# Recognition of a cro/C1-type domain by a helical minibinder

The target is an HTH cro/C1-type domain-containing protein, and the sequence shown may be one domain of it. Its binding site is a largely helical, hydrophobic patch bordered by charged side chains. All structures and binding effects described here are computed; none is measured.

Target sequence: MSKLYERVREARSFTKLTQEALAGELGVTRSAVAQWEMAEGTAPSVENLIGLAKRSGMAFEYLATGRGERTFGPPVSAIAEEPAQYRRLDDQQRVLLSRFDTLAPRQRSGLLDLLLAETKTRRRR

Starting binder, 83 residues: MSEKYKRLLAFLDELFEQAYKDAPEYDKPLVESVRRFIKGKIENGDVDISFEELAKRVFNAAALFMKEESVKEFRKRLEEVIQ

In silico complex, binder last:
């Protein structure tokens, strides 16, 4: 079972942020983040673990306890096999992923906002 | 478990029910994960801070997911829990 400081380091690697950049996003000092990543260092608070989980995509329970899957979504083992599984997407899914990759950053954000929102029904007037 | 900790656990349940309702759909699994983690720490006696500090940390964790109106309401109730 991994140690908390190792899981914190792993979570930051998912963000691709430096310790200083992550600290800025979480509202803490860089030295606090460095301490979290040391075996004998200070542990992050629950609030910091929540922020790190959200920023990294790592599942909070895994980050906090080492139990469960690494991500919010499907099991990590399924992720390790994803390249082969992506080849089994249906035609609509494949087109969607291809178009998503060609979108500008703002267009990607707008599409994700739409997909994450509840279905909206516009009443005709 | 002492009466004050039972009161805190009841408050935690109400607090995280509201956080769940207030949170966007994509955050709801995270809300549930945080609730389980904190509740487990309290129920197992795995706390090494004062009751007042614990109650504040429980509130602060849930408040990350709550609307401002909910935070204001539950802050008043936090004061009653701490006494």
């Amino acid at each position: 079972m991994s140690k908390l400081y190792e899981r914190v380091r792993e979570a930051r690697s998912f963000t691709k942020l430096t310790q200083e950049a992550l600290a800025g996003e979480l509202g803490v000092t860089r030295s606090a983040v460095a301490q979290w990543e040391m075996a004998e260092g200070t542990a992050p608070s629950v609030e910091n673990l929540i922020g790190l989980a959200k920023r990294s995509g790592m599942a909070f329970e895994y980050l906090a306890t080492g139990r469960g899957e690494r991500t919010f979504g499907p099991p990590v083992s399924a992720i390790a096999e994803e390249p082969a599984q992506y080849r089994r997407l249906d035609d609509q899914q494949r087109v969607l992923l291809s178009r998503f990759d060609t979108l500008a950053p703002r267009q990607r954000s707008g599409l994700l906002d739409l997909l994450l929102a509840e279905t909206k029904t516009r009443r005709r007037r | 478990m002492s009466e004050k900790y039972k009161r805190l656990l009841a408050f935690l349940d109400e607090l995280f029910e509201q956080a769940y309702k207030d949170a966007p759909e994509y955050d709801k699994p995270l809300v549930e994960s945080v609730r389980r983690f904190i509740k487990g720490k309290i129920e197992n006696g795995d706390v090494d801070i004062s009751f007042e500090e614990l109650a504040k940390r429980v509130f602060n964790a849930a408040a990350l997911f709550m609307k401002e109106e909910s935070v204001k309401e539950f802050r008043k109730r936090l004061e009653e829990v701490i006494q």

The binder's second and third helices cover target Val46, Ile50, Phe60, Ala64 and Thr65, with the third also meeting target Glu47. Binder Asp27 and Arg36 form salt bridges with target Lys54 and Glu61, respectively. Each round mutates the best design so far, called the parent sequence.

## 1. Pro29Arg and Phe37Tyr

In the binder's second helix, Pro29 makes no lasting contact, while Phe37 rests against target Val46, Phe60, Ala64 and Thr65. The Pro29Arg/Phe37Tyr variant is predicted to be a stronger binder than the parent sequence, and both mutations are kept. Arg29 reaches target Phe72, and Tyr37 retains the ring's partners. Removing proline may also steady the helix, but this round cannot divide the credit.

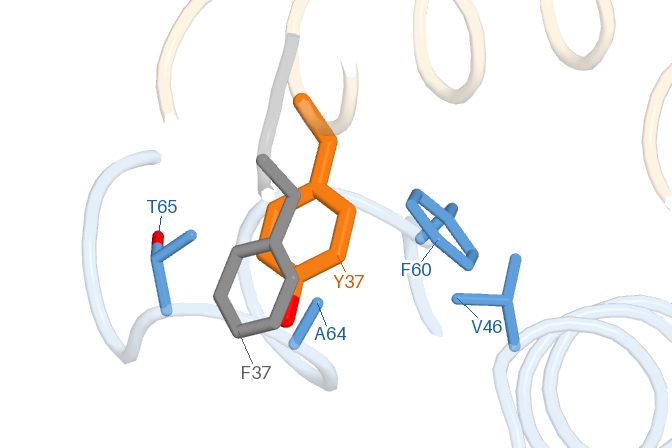
Phe37Tyr, with the old side chain gray, the new one orange, and target Val46, Phe60, Ala64 and Thr65 blue. Each close-up shows one of several predicted models, with close polar atoms joined by dashes; some don't hold up in repeat predictions, and the text doesn't count them.

## 2. Ile38Arg

Binder Ile38, also in the second helix, touches target Val46. The binder with Ile38Arg should bind less avidly than the parent sequence. No reliable bound arrangement emerges; a long, charged side chain probably suits this hydrophobic neighbor poorly.

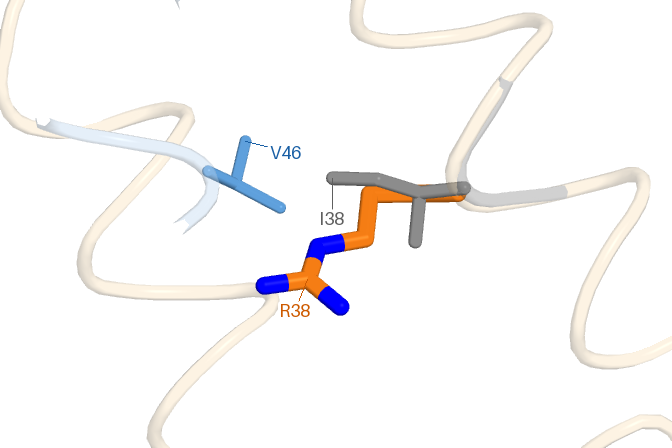
Ile38Arg, laid onto the parent's pose beside target Val46.

## 3. Leu30Phe and Ala61Asn

Binder Leu30 lies against target Lys54 and Phe60, while Ala61, in the third helix, grazes target Val46, Glu47 and Ile50. Leu30Phe with Ala61Asn appears highly detrimental to predicted binding. The variant cannot be placed with confidence. Both replacements are larger and may crowd the interface, though neither is tested alone.

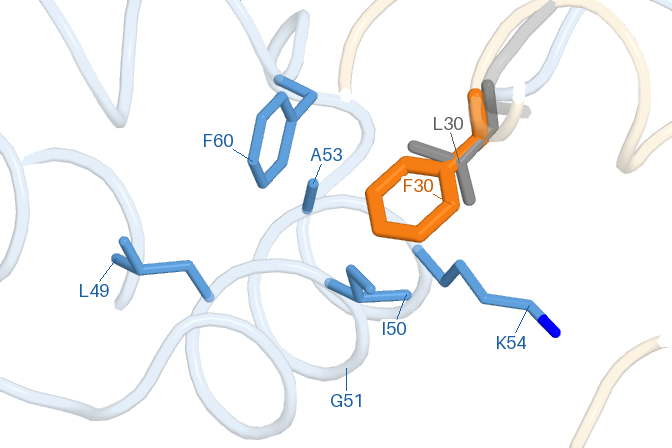
Leu30Phe, laid onto the parent's pose near target Ile50, Lys54 and Phe60.

## 4. Glu32Leu and Ile38Leu

Binder Glu32 has no regular partner on the target, and Ile38 meets target Val46. The expected effect on affinity of Glu32Leu with Ile38Leu is strongly beneficial, and both join the parent sequence. The contacts do not explain the gain: Leu32 remains unengaged, and Leu38 still meets Val46. Leucine favors helices, so the pair may stabilize the second helix.

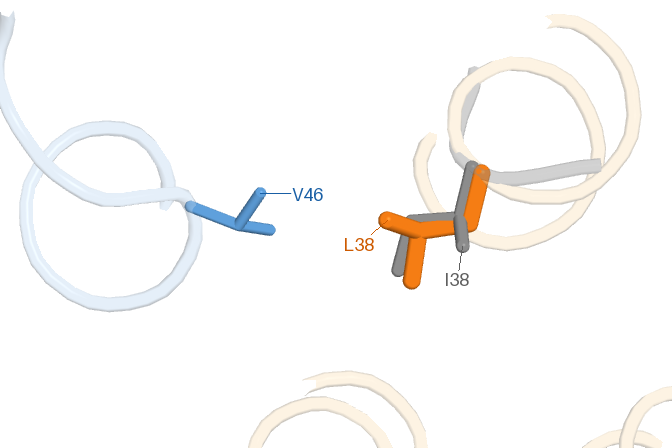
Ile38Leu beside target Val46, with the old binder laid onto the new pose.

## 5. Tyr26Lys and Ser33Asp

In the second helix, binder Tyr26 makes no persistent contact, and Ser33 sits against target Phe60. Tyr26Lys with Ser33Asp is a predicted loser for binding the target. Lys26 stays unengaged. Asp33 keeps the Phe60 contact but brings its negative charge near target Glu61, making repulsion a plausible cause.

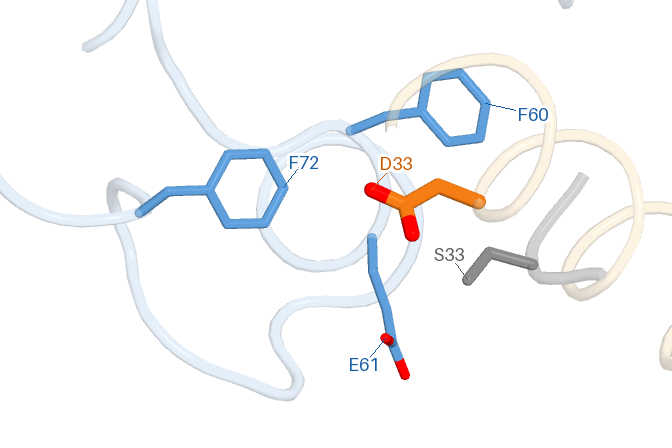
Ser33Asp with target Phe60, Glu61 and Phe72.

## 6. Tyr37Phe

Binder Tyr37 covers target Val46, Phe60, Ala64 and Thr65. Following Tyr37Phe, the modelled complex shows impaired binding. The binder shifts, and the ring loses Val46. The hydroxyl may help seat the ring in this parent, although no hydrogen bond is evident and phenylalanine does reach Val46 in the starting design.

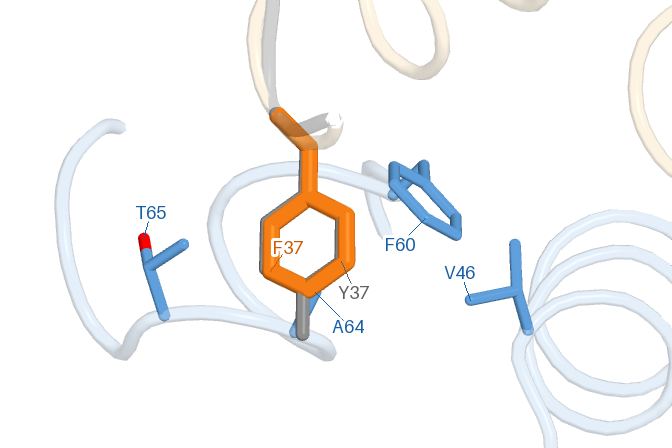
Tyr37Phe, overlaid in the new pose, with target Val46, Phe60, Ala64 and Thr65.

## 7. Ala61Ser

Binder Ala61 lightly brushes target Val46, Glu47 and Ile50. The Ala61Ser variant is predicted to be a weaker binder than the parent sequence. Ser61 has the same faint contacts, and binder Arg57 even gains a salt bridge to target Glu47. The cost of partly burying a hydroxyl may outweigh that addition.

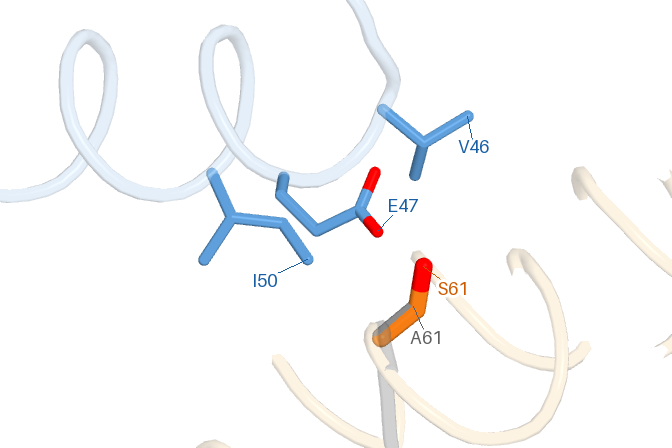
Ala61Ser, overlaid in the new pose, with target Val46, Glu47 and Ile50.

## 8. Tyr37Ile

The ring of binder Tyr37 spans target Val46, Phe60, Ala64 and Thr65. The binder with Tyr37Ile should bind far less avidly than the parent sequence. Its position on the target becomes uncertain, suggesting that a shorter, branched side chain cannot replace the broad ring, despite being hydrophobic.

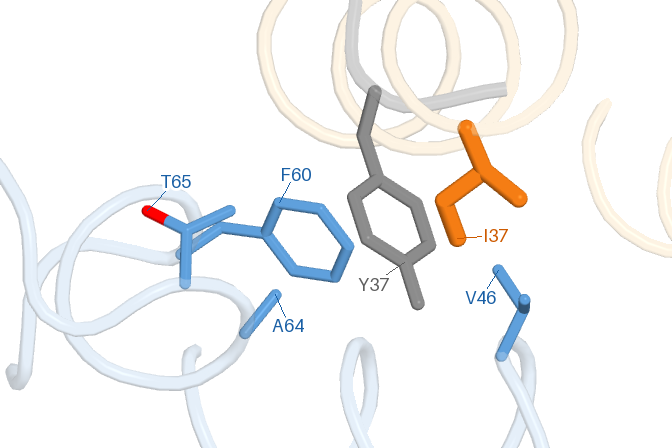
Tyr37Ile, laid onto the parent's pose, with target Val46, Phe60, Ala64 and Thr65.

## 9. Arg29Tyr and Phe65His

Binder Arg29 leans on Phe72 in a target loop, and Phe65, in the third helix, rests on target Ile50. Arg29Tyr with Phe65His appears severely detrimental to computed binding. Tyr29 holds no lasting contact, and the more polar His65 only skims Ile50. Lost packing at either position could be responsible.

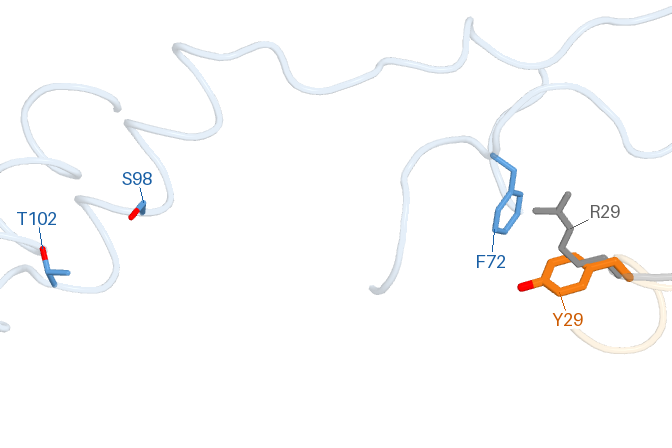
Arg29Tyr with target Phe72, Ser98 and Thr102.

## 10. Ser33Val and Phe65Leu

Binder Ser33 and Phe65 contact target Phe60 and Ile50, respectively. The expected effect on affinity of Ser33Val with Phe65Leu is strongly detrimental. The binder moves; Val33 keeps Phe60, but Leu65 scarcely reaches Ile50. Leucine may be too short, and the branched valine may also disturb the helix or its fit.

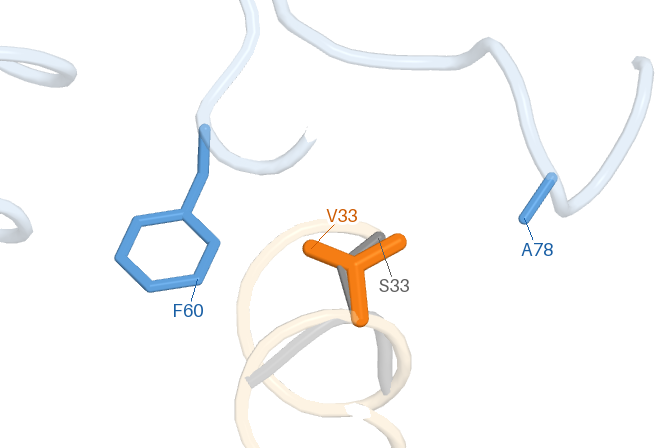
Ser33Val, overlaid in the new pose, with target Phe60 and Ala78.

## 11. Tyr37His

Binder Tyr37 engages target Val46, Phe60, Ala64 and Thr65. Tyr37His is a predicted loser for binding the target, by a wide margin. His37 retains only Phe60. Its smaller, more polar ring apparently covers too little of the patch.

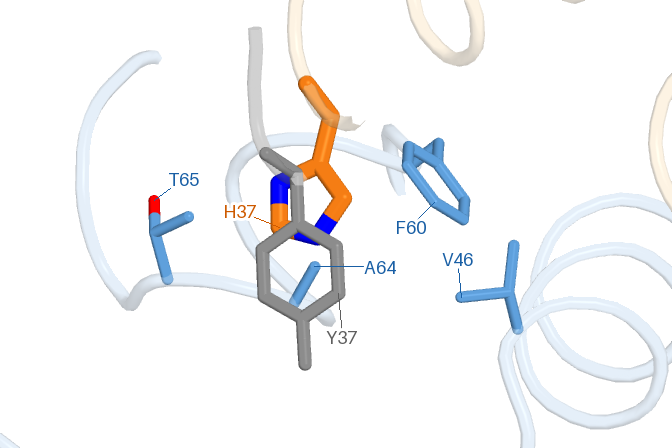
Tyr37His with target Val46, Phe60, Ala64 and Thr65.

## 12. Glu25Tyr

Binder Glu25, early in the second helix, has no stable target contact. Following Glu25Tyr, the modelled complex shows essentially unchanged binding, and the mutation is not kept. The pose shifts and Tyr25 grazes target Pro75 and Leu89, probably too lightly to matter.

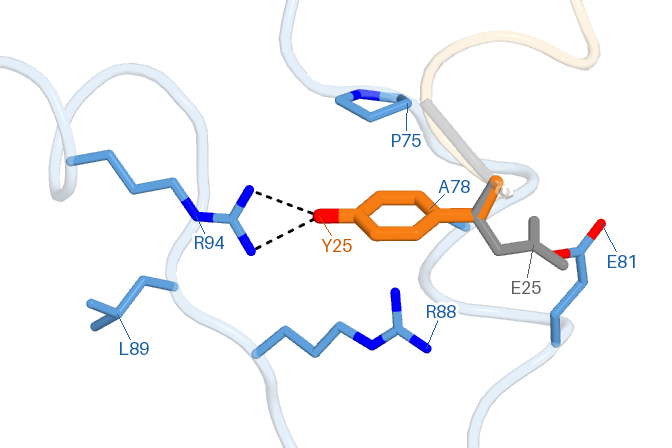
Glu25Tyr, overlaid in the new pose, with target residues including Pro75 and Leu89.

## 13. Ser33Gly and Tyr37Phe

Binder Ser33 and Tyr37 share target Phe60, and Tyr37 also meets target Val46, Ala64 and Thr65. The Ser33Gly/Tyr37Phe variant is predicted to be a much weaker binder than the parent sequence. Gly33 hardly meets Phe60, and both Phe37 and binder Leu38 lose Val46. The penalty exceeds that of Tyr37Phe alone, suggesting that glycine removes useful packing or loosens the helix.

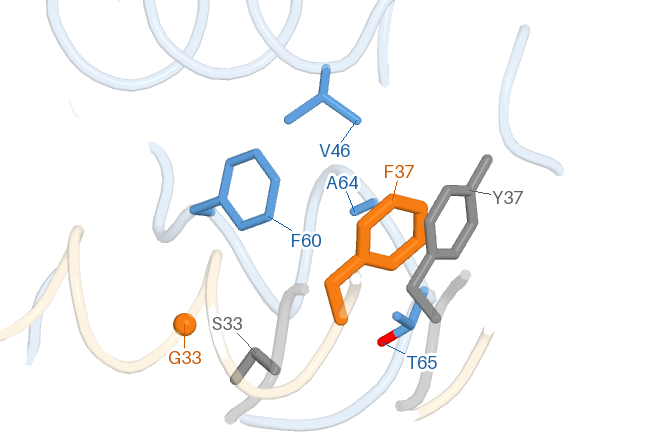
Tyr37Phe and Ser33Gly with target Val46, Phe60, Ala64 and Thr65.

## 14. Arg57His

Binder Arg57, in the third helix, makes no sustained contact in the parent. The binder with Arg57His should bind more avidly than the parent sequence, and the mutation is carried forward. His57 lies against target Glu47 and hydrogen-bonds to it, while binder Asn60 gains its own hydrogen bond to that residue. The compact ring probably holds a donor in place more readily than flexible arginine.

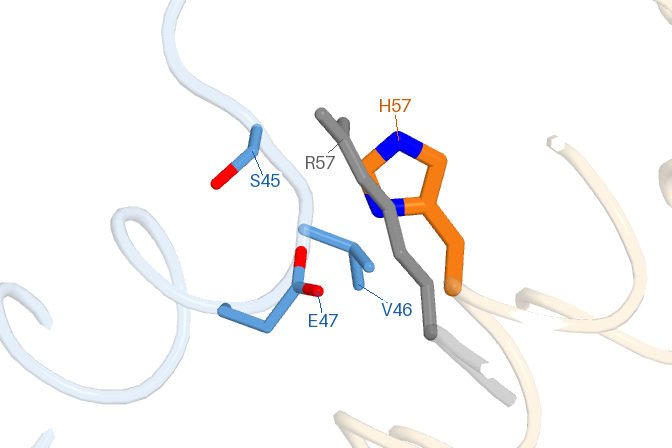
Arg57His with target Ser45, Val46 and Glu47.

## 15. Tyr37Phe

In the parent that now carries His57, binder Tyr37 still touches target Val46, Phe60, Ala64 and Thr65. Tyr37Phe appears inconsequential for predicted binding, and tyrosine stays. Unlike in round 6, Phe37 keeps all these partners. The hydrogen bonds to target Glu47 may steady the complex enough to make the hydroxyl dispensable.

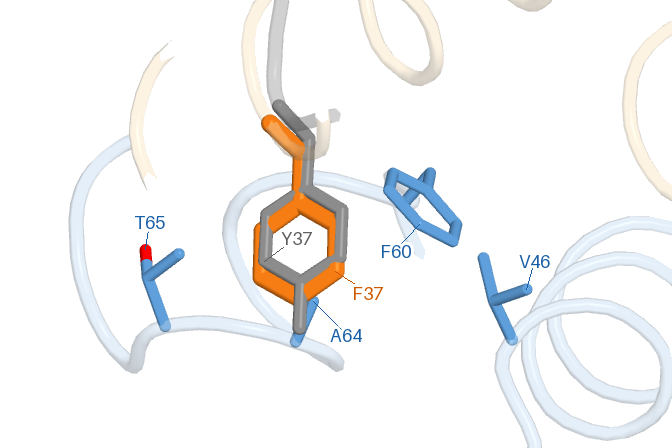
Tyr37Phe with target Val46, Phe60, Ala64 and Thr65.

## 16. Arg29Glu and Phe65Tyr

Binder Arg29 contacts target Phe72, and Phe65 contacts target Ile50. The expected effect on affinity of Arg29Glu with Phe65Tyr is detrimental. Glu29 still meets Phe72, whereas Tyr65 only brushes Ile50. The added hydroxyl may displace the ring, although the charge reversal could also contribute.

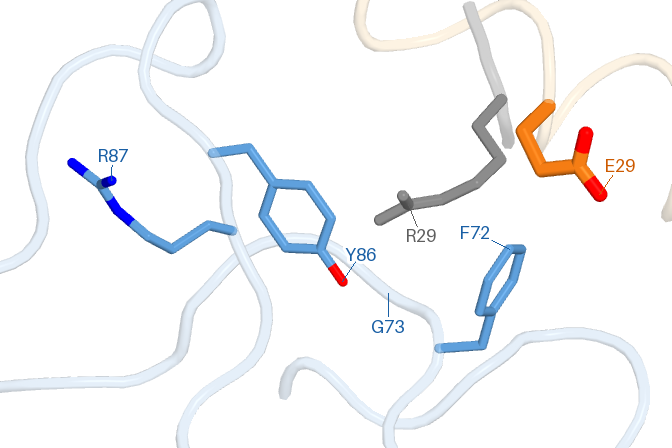
Arg29Glu with target Phe72, Gly73, Tyr86 and Arg87.

## The final design and the target's preferences

The best design is that of round 14, carrying Pro29Arg, Glu32Leu, Phe37Tyr, Ile38Leu and Arg57His. It is predicted to bind far better than the starting binder, with a confidently modelled interface.

Final sequence: MSEKYKRLLAFLDELFEQAYKDAPEYDKRLVLSVRRYLKGKIENGDVDISFEELAKHVFNAAALFMKEESVKEFRKRLEEVIQ

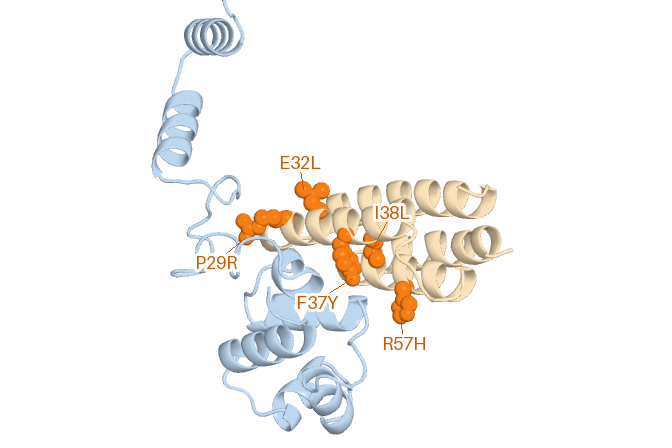
The final complex, with the target pale blue, the binder pale orange, and side chains that differ from the start as orange spheres.

The predictions favor a hydrophobic center built around a six-membered aromatic ring at binder position 37. Tyrosine is the safer choice, though phenylalanine matches it alongside His57. Binder Leu30, Ser33 and Val34 help cover target Phe60, while Val34, Leu64 and Phe65 cover target Ile50. Every replacement of Phe65 loosens that contact, although each comes with another mutation.

At the rim, the favored design pairs binder Asp27 with target Lys54 and binder Arg36 with target Glu61. It lays Arg29 against target Phe72 and offers target Glu47 hydrogen bonds from His57 and Asn60. The binder's leucines at 32 and 38 are favored as a pair, perhaps indirectly, since neither is a steady contact in the final complex.

The predictions argue against isoleucine or histidine at binder position 37, arginine at 38 and polar replacements for Ala61. On the less direct evidence of paired mutations, they also discourage phenylalanine at 30 and aspartate, valine or glycine at 33.